# Designing a minibinder for an alphaproteobacterial response regulator

The target, a response regulator from Alphaproteobacteria or one domain of it: MARVLVVEDEFVIALNASMLLEDEGMLVDTAYDGAEALEMIVSNPPSLIVTDYMMPVMDGLELITALRRQGWRGPIILATAISEDRLPSNYKGGHDAYISKPYMAGDFVSLVKELLARAGQ

The starting 70-residue minibinder: QRRFGDDDDERAYFARLFERLKERVDEFAREGNPELLRKVLRSLDDFGEMNPYYSAFVKAIKAFIRERLQ

The predicted pose of the binder on its target:
């Protein structure tokens, strides 16, 4: 049973993402900023993380960087309205996939399933 | 490509979403964290701008949240 962590400070967006994945038979936890997400990941590592970029307290790029520095190696999707080519130049990459917000439900679900399948191989 | 089959399917989906949102609001209210409730209000403003067909639902949920901020 795959367990996904959705990191998103917009509660309606987070809940929508959670429901889409739960409808596919996944277990979903939500965190509403990067610091909360980091605590949850340490205590109960997920199979996959979906994170927004622009969040208070700790943004999604800071979260990704911290996770990779700490050795967490699972798949990470960066989901943001900011074009991938407009991410800060000092960000070294650490996400496995990018999806632009707003996204279609089918595209989002398919991307999550694809990365979960790669990780279980 | 359509995310939902027809208007009845979409309405049923969002009804489930709104009920779960109200449950989250009650949880945040019991925790005594008004900043989380204010964040939900801002997210509803964004949702309402993107989905004007649901403006009556947005207004109702915002009133529900404001009662809990008193």
């Amino acid at each position: 049973m795959a367990r996904v962590l959705v990191v998103e400070d917009e509660f309606v967006i987070a809940l929508n993402a959670s429901m889409l994945l739960e409808d596919e038979g996944m277990l979903v936890d939500t965190a509403y900023d990067g610091a909360e997400a980091l605590e949850m990941i340490v205590s109960n590592p997920p199979s996959l993380i979906v994170t927004d970029y622009m969040m208070p307290v700790m943004d999604g790029l800071e979260l990704i960087t911290a996770l990779r520095r700490q050795g967490w190696r699972g798949p990470i999707i960066l989901a943001t309205a900011i074009s991938e080519d407009r991410l800060p130049s000092n960000y070294k990459g650490g996400h496995d996939a990018y999806i632009s917000k707003p996204y279609m439900a089918g595209d989002f679900v398919s991307l999550v399933k694809e990365l979960l399948a790669r990780a279980g191989q | 490509q359509r995310r939902f089959g027809d208007d009845d399917d979409e309405r049923a989906y969002f009804a489930r979403l709104f009920e779960r949102l109200k449950e989250r609001v009650d949880e945040f209210a019991r925790e005594g964290n008004p900043e989380l409730l204010r964040k939900v209000l801002r997210s509803l403003d964004d949702f309402g701008e993107m989905n004007p067909y649901y403006s009556a639902f947005v207004k109702a949920i915002k009133a529900f949240i404001r009662e809990r901020l008193q």

Every structure and outcome here is computed, not measured.

## Arginines along the binder's two helices

The binder's Arg42, in its second helix, has no lasting contact with the target. Is alanine in place of Arg42 a predicted upgrade?

No, a downgrade, and the variant cannot be placed reliably on the target. Contacts do not explain the loss. The starting design remains the incumbent, the best design so far.

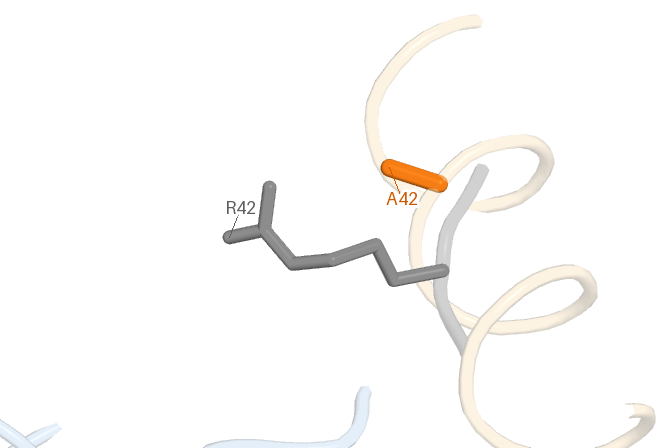
Alanine in place of Arg42, with no target residue near enough to draw; close-ups show old side chains in gray, new ones in orange and target residues in blue. Throughout, dashed lines are the polar contacts of just the one model drawn; the discussion ignores those that don't recur across predictions.

The binder's Gln1 and Arg24 graze the target's Met104 and Tyr32, respectively. Its Arg20 lies against the target's Leu15 and Met19 and forms a salt bridge with Glu22. Do asparagine in place of Gln1 and glutamines in place of Arg20 and Arg24 compromise predicted binding?

Yes, they do, and the placement is uncertain. Neutral glutamine cannot keep the salt bridge, which may matter, but the three substitutions cannot be judged separately. None is kept.

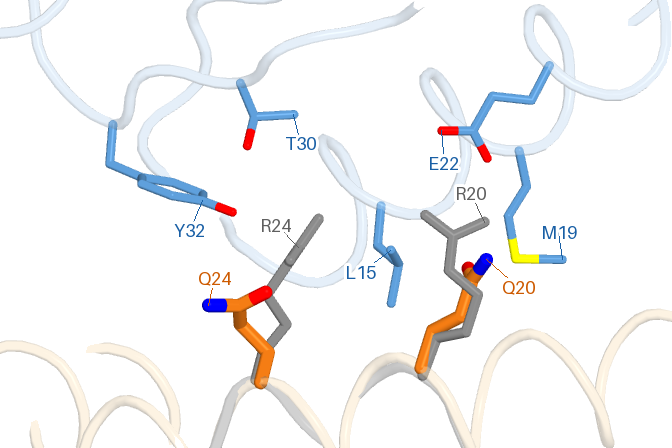
Glutamines in place of Arg20 and Arg24, overlaid on the earlier pose, with the target's Leu15, Met19, Glu22 and Tyr32.

In the binder's first helix, Arg24 skims the target's Tyr32, and Phe28 rests on the target's Phe11. Do isoleucine in place of Arg24 and tryptophan in place of Phe28 make this a better binder?

No, a worse one by prediction, with no dependable binding geometry. The larger ring may crowd Phe11, or branched isoleucine may fit poorly. The incumbent stays.

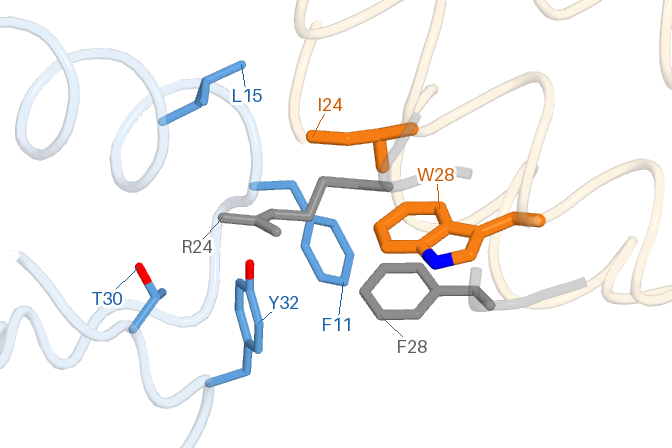
Isoleucine in place of Arg24 and tryptophan in place of Phe28, near the target's Phe11, Leu15 and Tyr32.

## Around the target's Asn16 and Met19

The binder's Tyr13, in the first helix, touches the target's Asn16 and Met19 and hydrogen-bonds to both the side chain and backbone of Asn16. What happens to predicted affinity with phenylalanine in place of Tyr13?

Affinity is predicted to rise, and the substitution is kept. The hydrogen bonds disappear, and the ring lies against the target's Met19 and Leu20. Without its hydroxyl, it probably settles more easily onto this nonpolar patch.

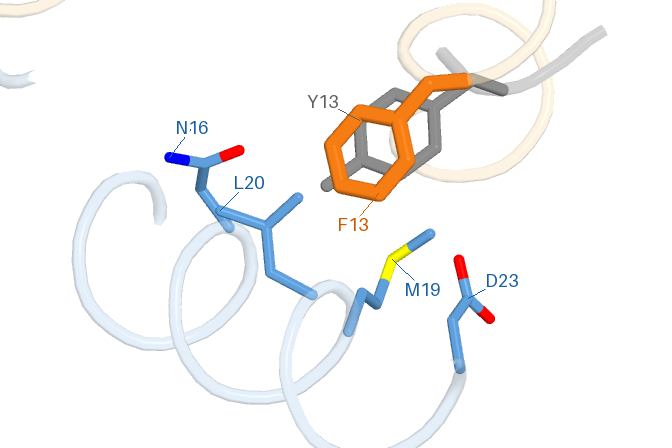
Phenylalanine in place of Tyr13, with the target's Asn16, Met19, Leu20 and Asp23.

The binder's Leu17 meets the target's Leu15, Asn16 and Met19, while its Asp46 presses against the target's Glu10, another negative charge. What do valine in place of Leu17 and threonine in place of Asp46 do to predicted affinity?

They raise it, and both join the incumbent. Valine keeps the same partners, and threonine touches Glu10 without repelling it. The binder's Arg2 and Phe4 reach the target's Pro102, and Phe4 also reaches Ile13, while the binder's Ser43 loses its hydrogen bonds to the target's Glu10 and Val12. Relief of charge repulsion is a plausible cause, though neither substitution is tested alone.

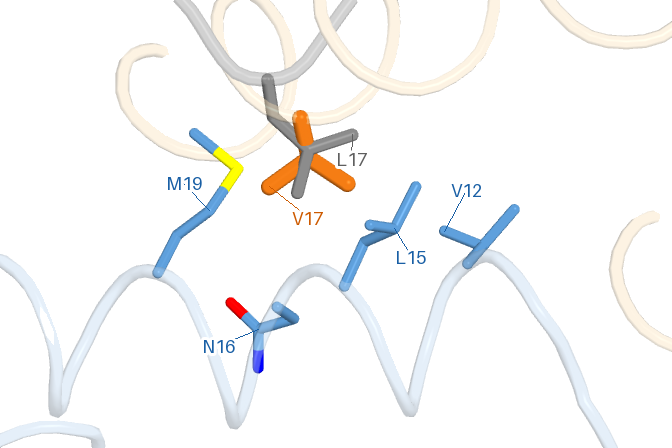
Valine in place of Leu17, with the target's Val12, Leu15, Asn16 and Met19.

The binder's Arg16 and Arg20 both lean on the target's Met19 and form salt bridges with its Asp23 and Glu22, respectively. Arg20 also touches the target's Leu15. Is phenylalanine in place of Arg16, with histidine in place of Arg20, a predicted upgrade?

No, a large downgrade that leaves the docking uncertain, and the pair is dropped. Arginine offers a long hydrocarbon stem for methionine and a positive tip for an acid. Neither ring has that reach or a dependable charge, which probably hurts, though each one's share is unknown.

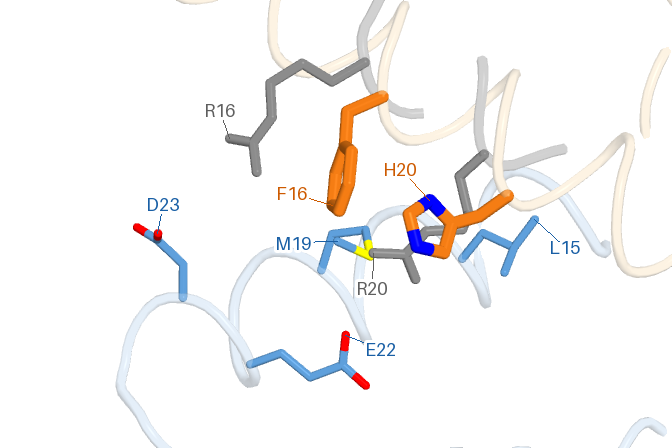
Phenylalanine in place of Arg16 and histidine in place of Arg20, with the target's Leu15, Met19, Glu22 and Asp23.

## The target's Val12, Ile13 and C-terminal region

The binder's Phe47, in the second helix, covers the target's Val12 and Ile13. Does leucine in place of Phe47 compromise predicted binding?

Yes, severely, so phenylalanine stays. Leucine touches only Val12, and the binder shifts. Its Leu21 and Arg24 gain contact with the target's Phe11, while its Arg2 and Phe4 lose contacts with the target's Pro102, Met104 and Ile13. A broad, flat ring seems to fill this spot better than a smaller, branched chain.

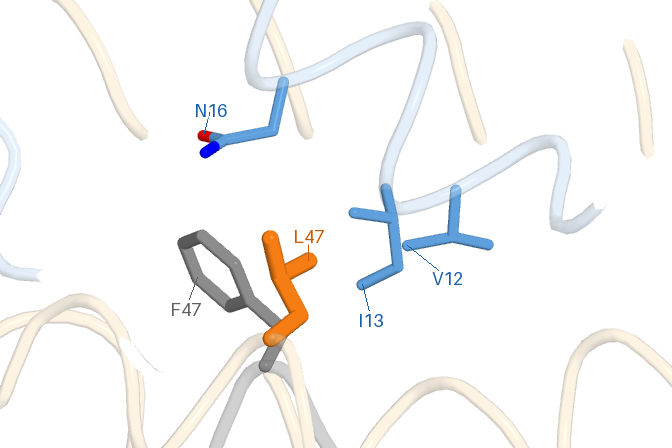
Leucine in place of Phe47, with the old binder overlaid on the new pose, beside the target's Val12, Ile13 and Asn16.

Arg3, in the binder's opening loop, brushes the target's Pro102. The binder's Arg24 grazes the target's Leu15 and Tyr32, and its Met50 has no consistent partner. Do tyrosine in place of Arg3, methionine in place of Arg24 and tryptophan in place of Met50 make this a better binder?

Yes, by prediction they do, and all are carried forward. Tyr3 nestles among the target's Leu20, Glu24, Ala105, Gly106 and Val109, hydrogen-bonding to Glu24. Met24 meets the target's Phe11, and Trp50 spans its Ile13, Lys101, Pro102 and Tyr103.

The pose shifts: the binder's Ser43 regains its hydrogen bond to the backbone of the target's Val12, while its Arg2 and Phe4 leave Pro102. Burying more nonpolar surface probably helps, but no single substitution can take the credit.

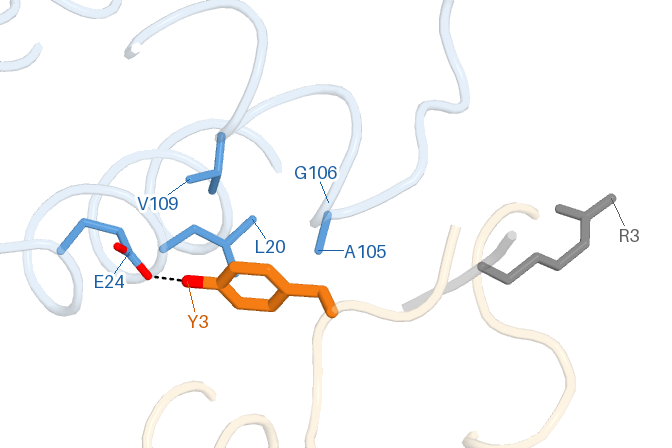
Tyrosine in place of Arg3, with the old binder overlaid on the new pose, among the target's Leu20, Glu24, Ala105, Gly106 and Val109.

The binder's Leu21, in the first helix, sits against the target's Val12 and Leu15. What happens to predicted affinity with valine in place of Leu21?

It rises, giving a new incumbent. Valine retains only Val12, but the binder's Arg16 gains contact with the target's Met19, and its Phe47 with the target's Ile13 and Asn16. The shorter side chain may let its neighbors settle closer.

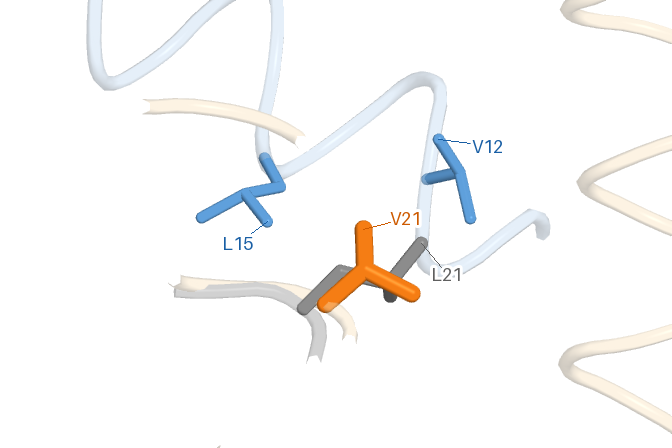
Valine in place of Leu21, with the target's Val12 and Leu15.

The binder's Phe14 just reaches the target's Asn16, while its Phe47 now contacts the target's Val12, Ile13 and Asn16. What do tyrosine in place of Phe14 and leucine in place of Phe47 do to predicted affinity?

They lower it sharply, and neither is kept. Tyr14 hydrogen-bonds to Asn16 and the binder's Ser43 to the backbone of Ile13, while Leu47 keeps Val12 and Ile13 but loses Asn16. Given its earlier result alone, leucine is the likelier cause.

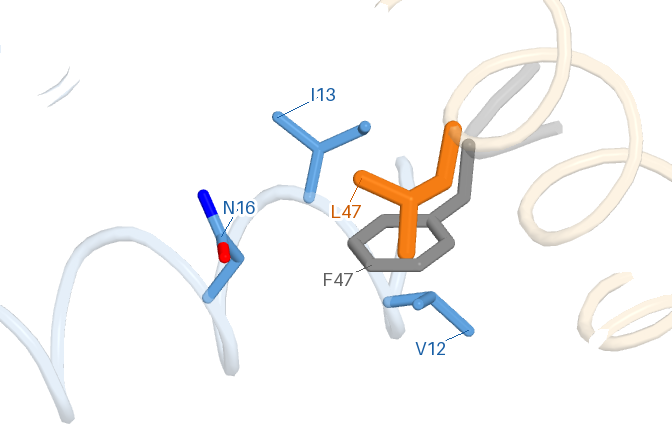
Leucine in place of Phe47, with the target's Val12, Ile13 and Asn16.

## Around the target's Phe11, Glu10 and Asn16

The binder's Phe28 lies ring to ring with the target's Phe11. Is threonine in place of Phe28 a predicted upgrade?

No, a steep downgrade, and it is discarded. Threonine makes no persistent target contact, and the binder's Phe4 loses the target's Ala105. A short, polar side chain apparently cannot cover Phe11 from here.

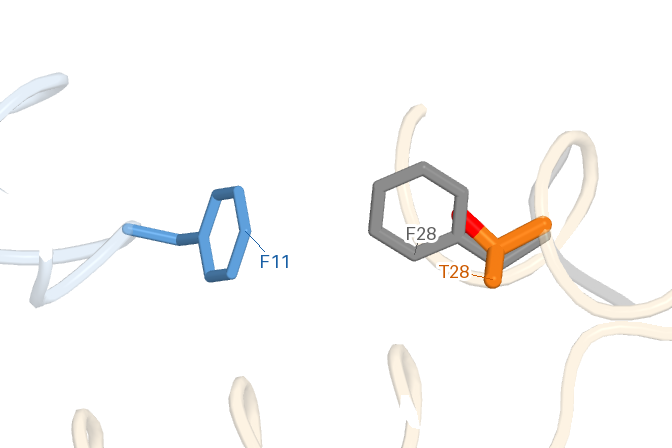
Threonine in place of Phe28, with the target's Phe11.

The binder's Leu36 touches the target's Phe11 from the second helix. Does aspartate in place of Leu36 compromise predicted binding?

No, it roughly matches the incumbent, which stays. Aspartate still touches Phe11. This position may be exposed enough for a charge to remain in water.

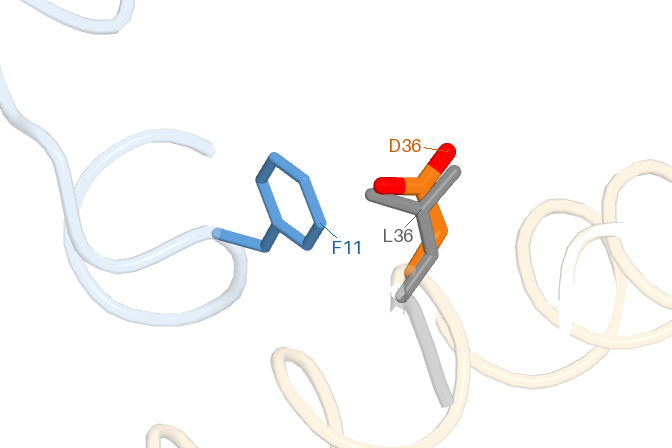
Aspartate in place of Leu36, with the target's Phe11.

The binder's Phe14 skims the target's Asn16, and its Lys39 lies along the target's Phe11. Its Thr46 touches the target's Glu10 and Ile13 and now hydrogen-bonds to Glu10. Do valine in place of Phe14 and isoleucines in place of Lys39 and Thr46 make this a better binder?

No, a much worse one by prediction, and all three are dropped. Val14 has no regular target partner, and Ile39 still meets Phe11. Ile46 touches Glu10 but loses the hydrogen bond and Ile13. Leaving that acid without a polar partner could be costly, as could shrinking the partly buried or supporting ring at position 14; this step cannot separate the causes.

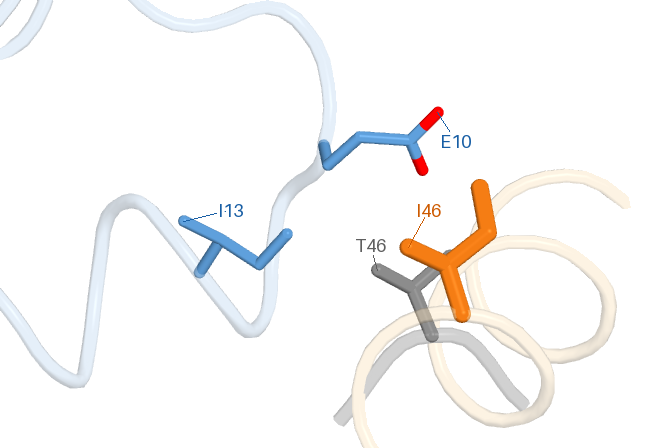
Isoleucine in place of Thr46, with the target's Glu10 and Ile13.

The binder's Phe14 still has only glancing contact with the target's Asn16. What happens to predicted affinity with tyrosine in place of Phe14 alone?

It holds steady, and the incumbent is unchanged. Tyrosine also just grazes Asn16, and the binder's Phe47 loses the target's Ile13 at no evident cost. The hydroxyl seems harmless, which further implicates Leu47 in the earlier pairing.

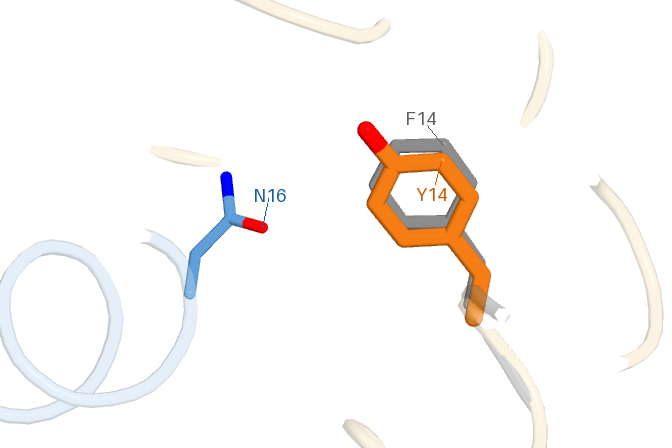
Tyrosine in place of Phe14, with the target's Asn16.

The binder's Leu36 borders the target's Phe11, while its Tyr53, in a loop, has no stable target contact. What do aspartates in place of Leu36 and Tyr53 do to predicted affinity?

Nothing meaningful, so neither is adopted. Asp36 keeps Phe11, Asp53 finds no partner, and the binder's Phe47 again slips off the target's Ile13. Both substituted positions appear peripheral enough to tolerate a charge.

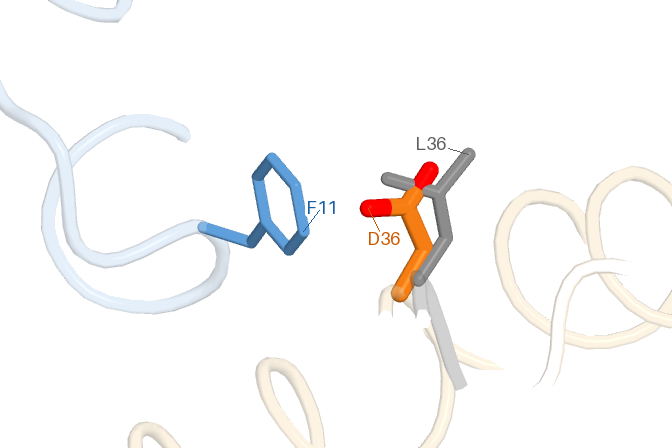
Aspartate in place of Leu36, with the target's Phe11.

## The middle of the binder's second helix

The binder's Arg42 now brushes the target's Glu10. Is alanine in place of Arg42 a predicted upgrade in this setting?

No, more of a sidegrade, and arginine stays. Alanine makes similarly faint contact. The same substitution hurts the starting design, so its effect seems to depend on the rest of the binder, in a way the contacts do not reveal.

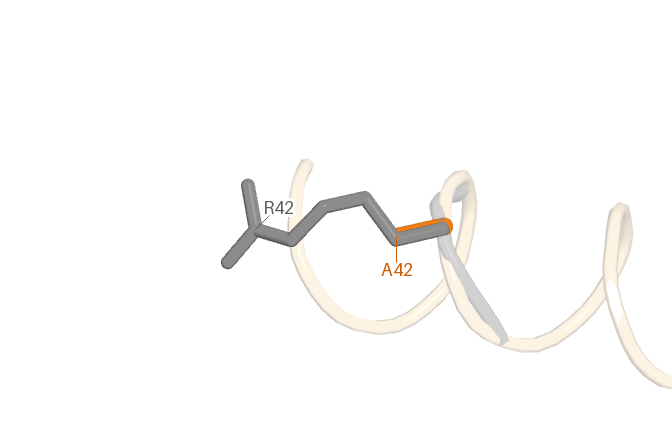
Alanine in place of Arg42, with no target residue close enough to draw.

The binder's Leu44 rests against the target's Val12. Does valine in place of Leu44 compromise predicted binding?

No, it is about level with the incumbent, which is retained. Valine only grazes Val12, suggesting that close contact from this position is dispensable.

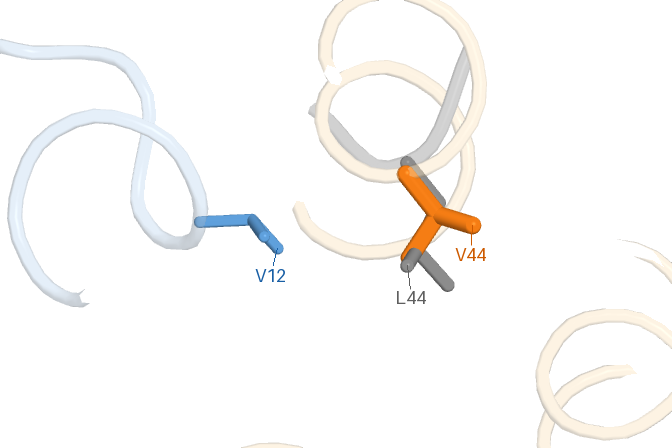
Valine in place of Leu44, with the target's Val12.

Leu44 thus remains in the binder, touching the target's Val12. Does glycine in place of Leu44 make this a better binder?

No, a far worse one by prediction, with no trustworthy placement, and it is rejected. Since valine is tolerated, losing Val12 contact is probably not the whole reason. Glycine may loosen the helix or leave a cavity in the binder.

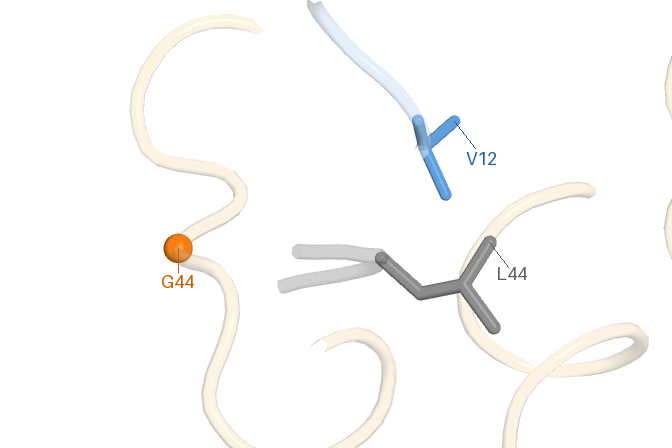
Glycine in place of Leu44, overlaid on the earlier pose, with the target's Val12.

## What this target wants from a binder

The best design is the incumbent established by valine in place of Leu21: QRYFGDDDDERAFFARVFERVKEMVDEFAREGNPELLRKVLRSLDTFGEWNPYYSAFVKAIKAFIRERLQ

It carries Tyr3, Phe13, Val17, Val21, Met24, Thr46 and Trp50. It is predicted to bind far better than the start, with a confidently modelled interface.

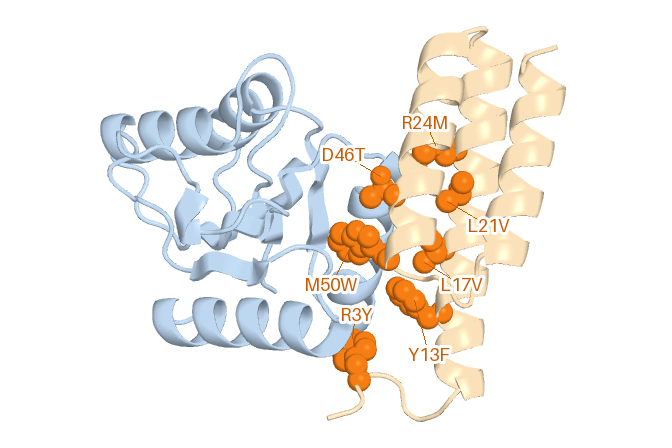
The final complex, with the target in pale blue, the binder in pale orange and side chains that differ from the start as orange spheres.

The predictions favor nonpolar cover for the target's Phe11, Val12, Ile13, Met19 and Leu20. The clearest binder preferences are phenylalanine at positions 13, 28 and 47 and compact valine at 21. Tyr3 and Trp50 extend the interface to the target's C-terminal region, and Met24 adds cover for Phe11, though these three are supported only as a group.

Beside the target's acids, the predictions favor arginines at binder positions 16 and 20, for Asp23 and Glu22, and a small, neutral hydrogen-bond donor at 46, for Glu10. That evidence also comes from combined substitutions. The binder's Ser43 holds the backbone of the target's Phe11 and Val12.

In the improved binder, positions 36, 42 and 53 tolerate the changes tried, and 14 accepts tyrosine. The predictions argue against trading the rings at 28 or 47 for smaller side chains, putting glycine at 44 and, more tentatively, removing the salt bridges or placing a negative charge beside the target's Glu10.